A minibinder against a DUF370 domain-containing protein

The surface covered by the binder, on a DUF370 domain-containing protein from Candidatus Aminicenantes bacterium, centered on the edge of a β-sheet. A strand of nonpolar residues offered its backbone for pairing, while neighboring helices and loops supplied a mixture of greasy, polar and charged groups. The binder was a 93-residue miniprotein. All structures and effects described here were predicted by modelling, and none was checked by experiment.

Target sequence: MDTVNIGYNNSVMLERIVAVINAEGNAARKLRTAAYSKYKLVEATKGKKTRSMIVMDSGHLVLSILTCETLNERIKRADEIIQVVEPEKVTVNINGINHEI

Starting binder sequence: MAFIGISEEGDKTILTAYIGGRIILQLTDGISPEDLLEFLKEIAKLLGKKDIASRAETLIETLAIVFDLSEEQEQELIDEFEEFLEEYFEDEQ

In the starting model, the binder's first strand paired with the target's edge strand, with I4 and I6 making backbone hydrogen bonds to target V18, V20 and N22. Binder M1 and F3 lay at one end of this seam, toward target L14 and I75. The binder's second helix ran past target V18, L31 and K30, and binder E61 and D68 formed salt bridges with target K38 and K30, respectively. Each variant was made from the best design so far and compared with it, and replacements were carried forward only after a predicted gain.

Y18R+R55K gave a predicted gain. On the binder's second strand, R18 rested against target N72, where tyrosine had made a hydrogen bond. In the second helix, K55 kept the arginine's contact with target V18 and its hydrogen bond to the backbone of E15, and added one to the backbone of I17. A lysine's compact ammonium group may fit well among these carbonyls, although the two replacements could not be judged separately. Binder F3 lost touch with target V18 and N72. Both replacements were carried forward.

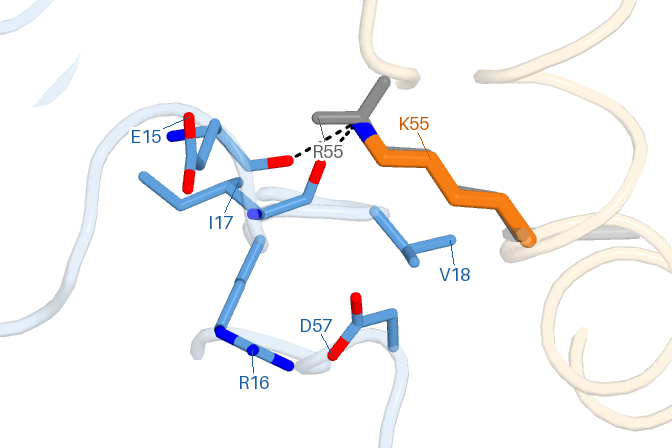
R55K near target E15, I17 and V18, with the old binder laid onto the new pose, the old side chain gray, the new one orange and target residues blue. Each close-up shows one of several predicted models, with close polar atoms joined by dashes; some don't hold up in repeat predictions, and the text doesn't count them.

F3M+D68T left predicted binding about the same. Methionine covered the same nonpolar patch as phenylalanine, formed by target I17, V20 and I75, while threonine in the loop after the second helix reduced the salt bridge with target K30 to a hydrogen bond. Binder I4 lost its backbone bond to target V18, and binder R18 left target N72. Neither the ring nor the charge appeared indispensable.

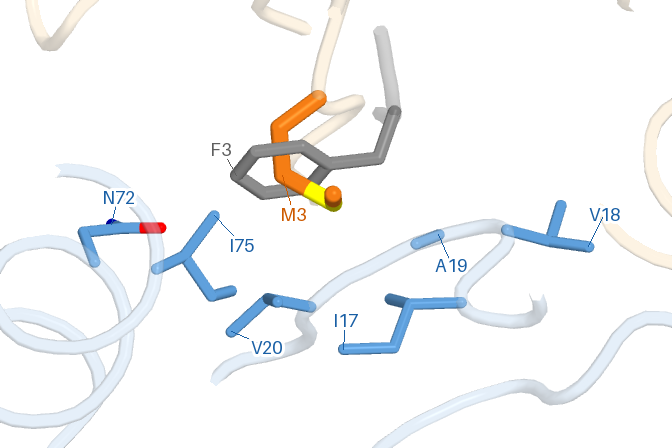
F3M beside target I17, V20 and I75.

F3Y+Y88E made a better predicted binder. Tyrosine preserved the ring's contacts with target I17, V20 and I75 and gained a hydrogen bond to N72, a natural match for a greasy patch with a polar rim. Position 88, in the binder's third helix, had no lasting contact with the target before or after. The tyrosine offered the more visible explanation, but an indirect contribution from E88 remained possible. This variant became the best design so far.

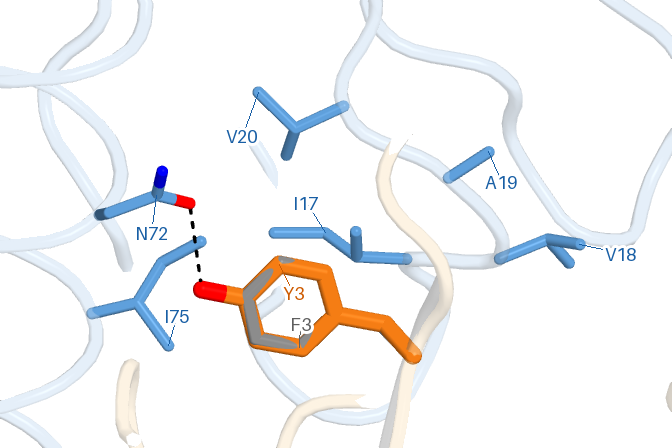
F3Y among target I17, V20, N72 and I75.

With E8K there was no appreciable predicted change. In the binder's first strand, glutamate had lain against target G25 and accepted hydrogen bonds from the backbone of N26 and A27. Lysine cannot accept such bonds and only grazed target E24 and G25, while binder R22 came near the like charge of target K76. The glutamate's tidy interactions apparently contributed little on balance.

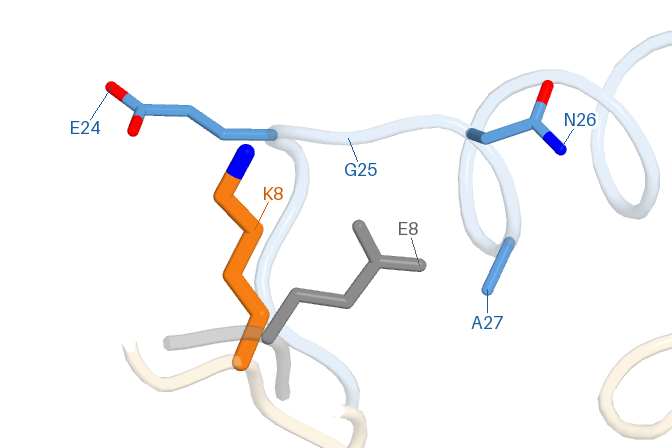
E8K beside target E24, G25, N26 and A27.

I4L produced a predicted loss. Leucine retained both the backbone pairing with target V18 and V20 and the contact with A19, so the contacts did not explain the result. One possibility is that isoleucine, branched at its β-carbon, better supports the extended shape of a paired strand.

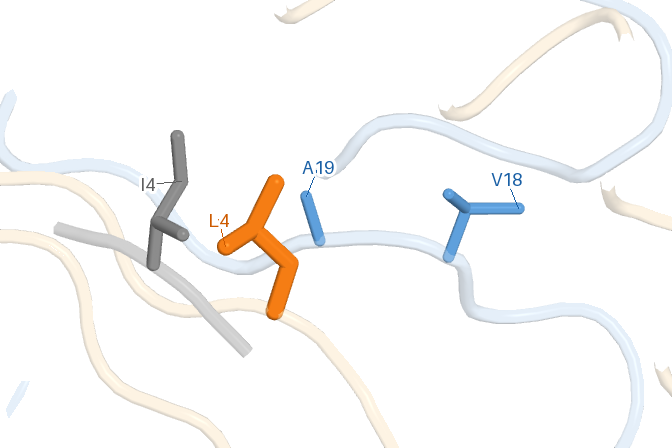
I4L next to target V18 and A19.

Y3F+I4L was a much poorer predicted binder. Leucine again kept the contacts of position 4, while phenylalanine gave up the hydrogen bond to target N72, and binder K55 lost contact with target R16. Because the loss exceeded that of I4L alone, the tyrosine hydroxyl appeared to help, at least when leucine was its neighbor.

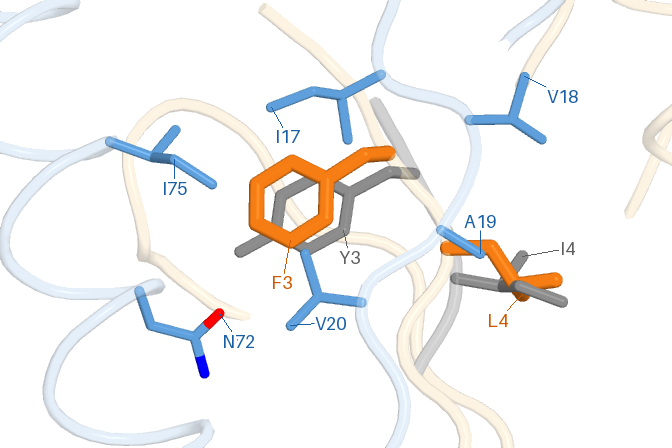
Y3F+I4L with target I17, V18, A19, V20, N72 and I75.

D68Q brought neither a predicted gain nor a loss. Neutral glutamine lay against target K30 without the salt bridge, and the backbone hydrogen bond between binder V66 and that lysine disappeared. As with the earlier threonine, the charge seemed expendable, perhaps because water competes effectively for charged groups at the margin of an interface.

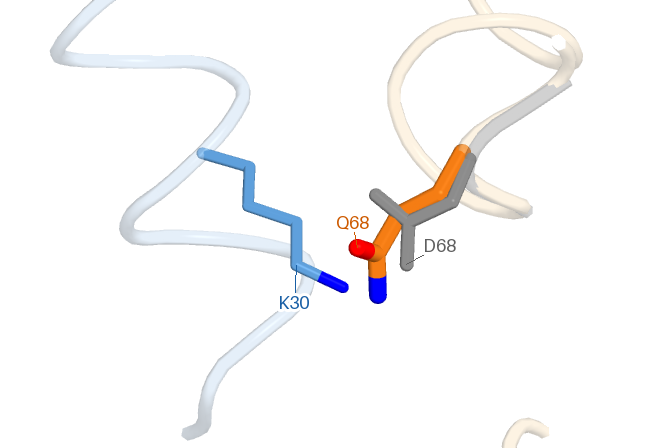
D68Q beside target K30.

A predicted loss followed G5S+T58S. Serine at position 5, in the paired strand, skimmed target V20 just as glycine had. In the second helix, S58 kept the threonine's contact with target V18 and its bond to the backbone of D57, and added contact with D57 and backbone bonds to M56 and G59. The extra hydrogen bonds thus did not make a better design. Crowding at position 5 or removal of the threonine methyl group might have been responsible.

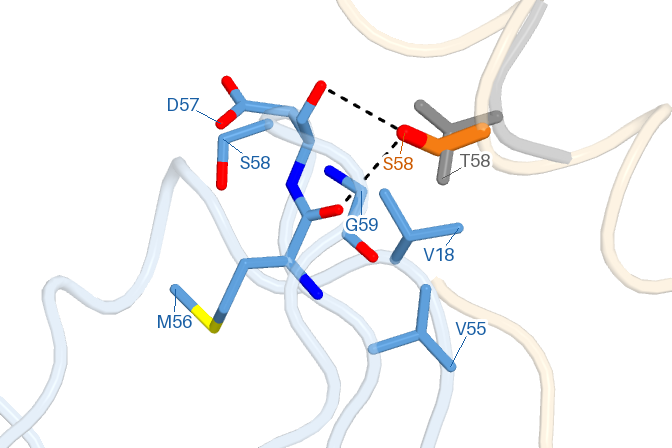
T58S near target V18, M56, D57 and G59.

Predicted binding was essentially unchanged by L59A. Leucine in the binder's second helix had leaned on target V18, which alanine scarcely reached. Binder K55 and T58 also bordered that valine, which may explain why the larger side chain could be spared.

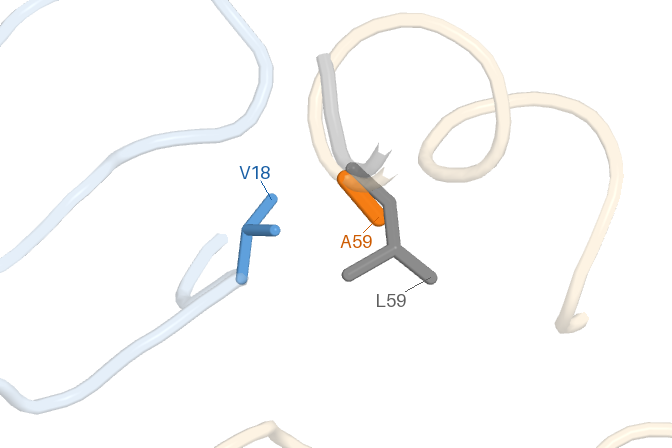
L59A opposite target V18.

Y3P+I6L caused a large predicted loss. Proline retained contact with target I75 but abandoned I17, V20 and the hydrogen bond to N72. It also lacks a backbone NH and tends to distort strands. L6 kept the pairing with target V20 and N22 and the contact with I21. The proline was the more obvious suspect, although a cost from losing β-branching at position 6 could not be excluded.

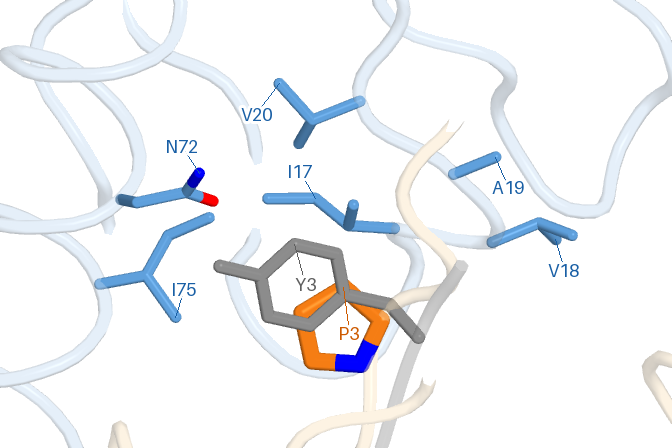
Y3P with target I17, V20, N72 and I75.

Y3L was about as good a predicted binder as the best design so far. Leucine touched target V20, N72 and I75, without the contact to I17 or the hydrogen bond to N72. Binder M1 also lost target E15, and I4 lost its backbone bond to target V18. The hydroxyl was therefore not essential, and a sizeable nonpolar side chain appeared sufficient here.

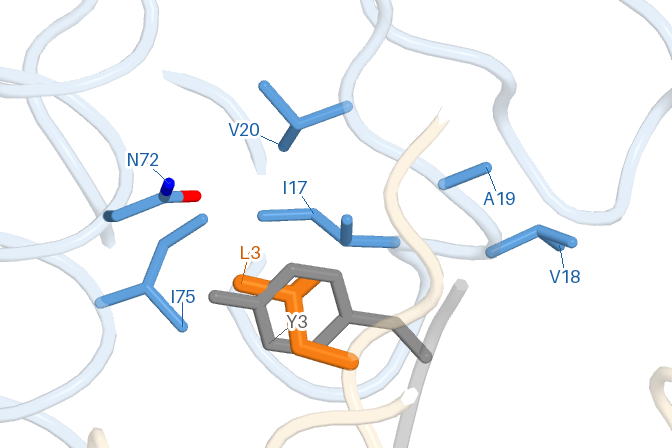
Y3L beside target V20, N72 and I75.

E8H+V66M made no clear difference to predicted binding. Histidine gave up the bonds to the backbone of target N26 and A27 and only brushed E24 and A27. At the end of the second helix, the longer methionine kept the valine's contacts with target A27 and L31 and reached I21 and A28, but lost the backbone bond to K30. Nearby, binder E9 gained a hydrogen bond to target N22 while approaching the like charge of E24. Binder K55 and T62 lost target R16 and L31, respectively, so gains and losses may have offset each other.

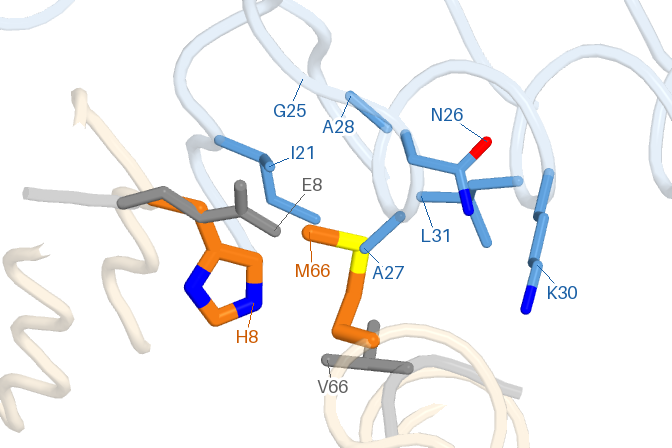
E8H+V66M with target I21, G25, N26, A27, A28 and L31.

For M1Q+G5L, the predicted loss was large. At the binder's N-terminus, glutamine kept the contacts with target L14 and E15 and the backbone bond to D79, adding a hydrogen bond to the backbone of E15. Leucine at position 5 pressed against target V20 and C68, and binder K55 lost target R16. Bulk in place of glycine may have strained the strand pairing, consistent with the loss in the serine variant, but neither replacement at position 5 was tested alone.

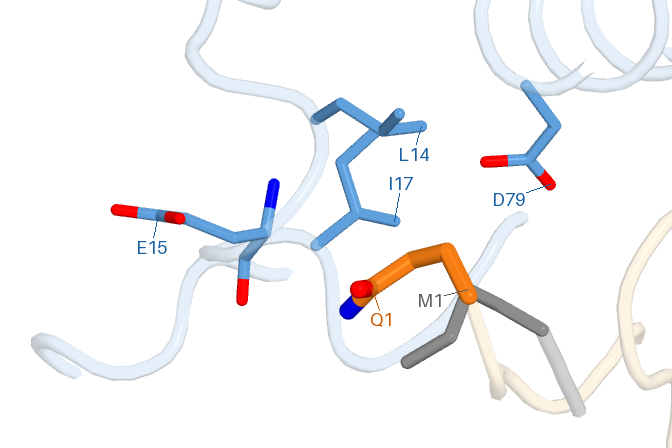
M1Q near target L14, E15 and D79.

M1I+G20V likewise gave a much poorer predicted binder. Isoleucine touched target L14, E15 and D79 but lacked the backbone bond to D79. In a binder loop, G20 had only skirted target I75, K76 and D79, whereas valine made a backbone bond to D79 and lay against D79 and Q83. Binder K55 again lost target R16. Valine cannot readily adopt many of the turn conformations open to glycine, so loop strain might have outweighed the new contacts.

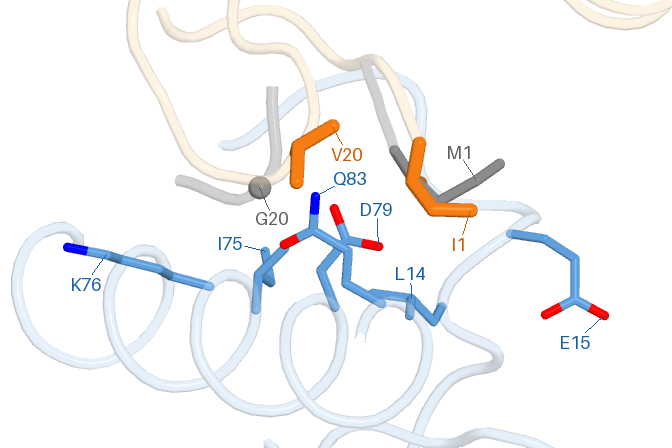
M1I+G20V with target L14, E15, I75, K76, D79 and Q83.

M1R+E61T had little net effect on predicted binding. Arginine kept only the contact with target L14, and threonine in the second helix forfeited the salt bridge to target K38. Binder K55 gained contact with target D57. Unless the replacements compensated for each other, neither the methionine nor this salt bridge was required, which shifted suspicion toward G5L and G20V in the preceding variants.

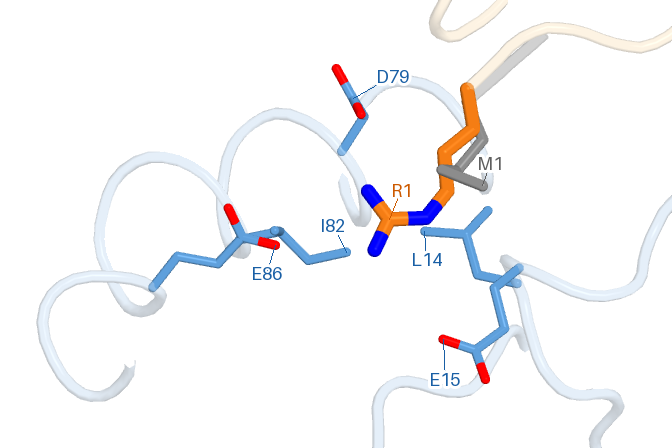
M1R near target L14, E15 and D79.

I6A+E61P led to a large predicted loss. Alanine no longer held the backbone pairing with target V20 and N22 and hardly reached I21. Proline removed the salt bridge to target K38, and binder K55 and V66 lost their respective contact with target R16 and backbone bond to K30. Since E61T had been tolerated, a weakened strand pairing or a proline kink in the helix was a likelier cause than the missing charge.

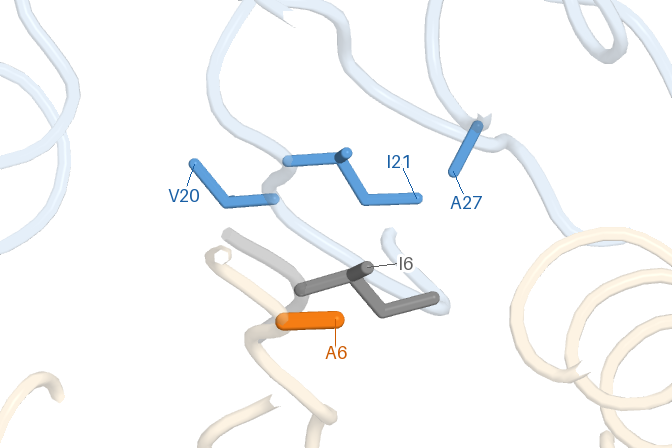
I6A beside target V20, I21 and A27.

K55A+I65A was also a far poorer predicted binder. A55 lost the hydrogen bonds to the backbone of target E15 and I17 and the contact with R16, and was left just within reach of V18. A65 largely uncovered target K30 and L31. Binder T58 lost target V18, and V66 lost its backbone bond to target K30. The second helix seemed to have loosened at both ends, though the share of each replacement was unknown.

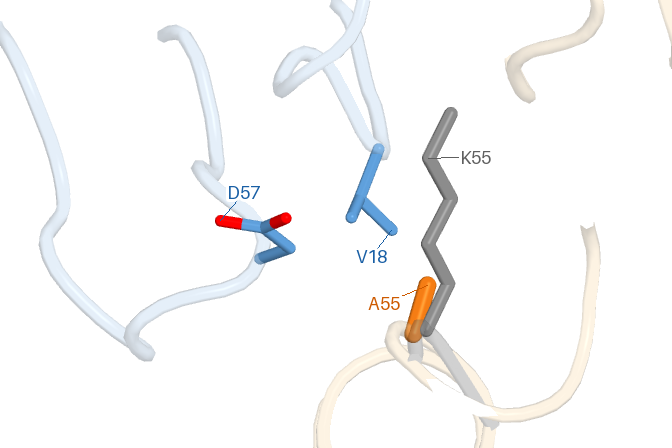
K55A near target V18 and D57, with the old binder laid onto the new pose.

E34D yielded a predicted gain and was kept. Neither glutamate nor aspartate at this position in the binder's first helix made a lasting contact with the target, so the interface offered no explanation. The shorter side chain may have acted through the binder's own fold.

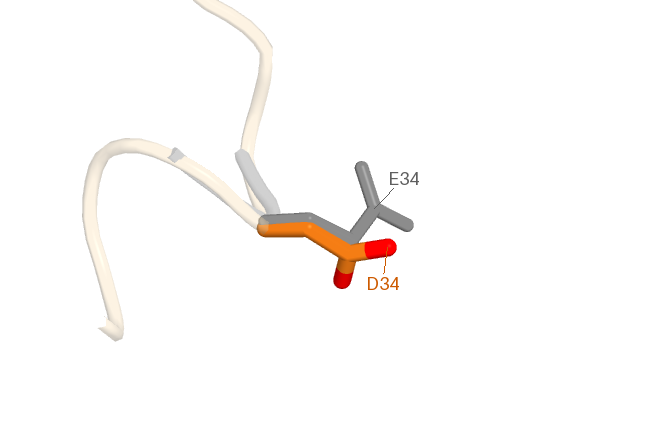
E34D, with no target residue close enough to be drawn.

The best design overall carried F3Y+Y18R+E34D+R55K+Y88E. It was a far better predicted binder than the starting design, and its interface was modelled with confidence.

Final binder sequence: MAYIGISEEGDKTILTARIGGRIILQLTDGISPDDLLEFLKEIAKLLGKKDIASKAETLIETLAIVFDLSEEQEQELIDEFEEFLEEEFEDEQ

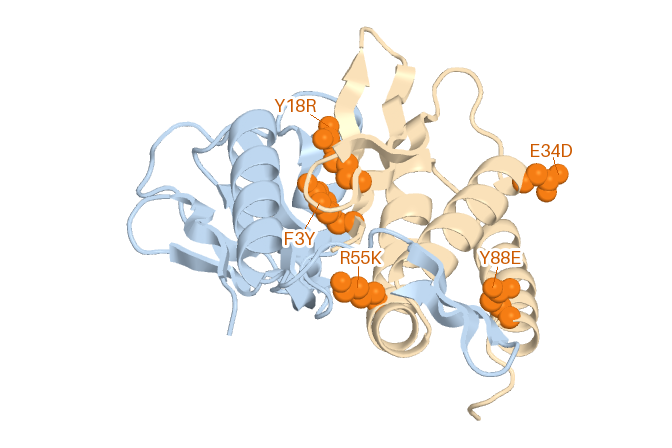
The final complex, with the target pale blue, the binder pale orange and side chains that differ from the start shown as orange spheres.

Taken together, the predictions favored a binder that paired closely with the target's edge strand from V18 to N22. They favored isoleucine at binder position 4 and, on evidence from combined replacements, isoleucine at 6 and glycine at 5. Position 3 called for a sizeable hydrophobic side chain over target V20 and I75, with tyrosine also reaching N72 and leucine serving about as well. Along the second helix, the best designs had lysine at 55 for the backbone of target E15 and I17, threonine at 58 beside V18 and D57, and isoleucine at 65 over K30 and L31, although none of these was varied alone.

Binder positions 8, 59 and 68 were more forgiving, as 1, 61 and 66 appeared to be in some combinations, and the salt bridges to target K30 and K38 seemed optional. The predictions argued against variants that put proline into the contacting strand or helix, added bulk at binder G5 or G20, or trimmed I6, or K55 and I65 together, to alanine. Extra contacts alone were no assurance of a predicted gain.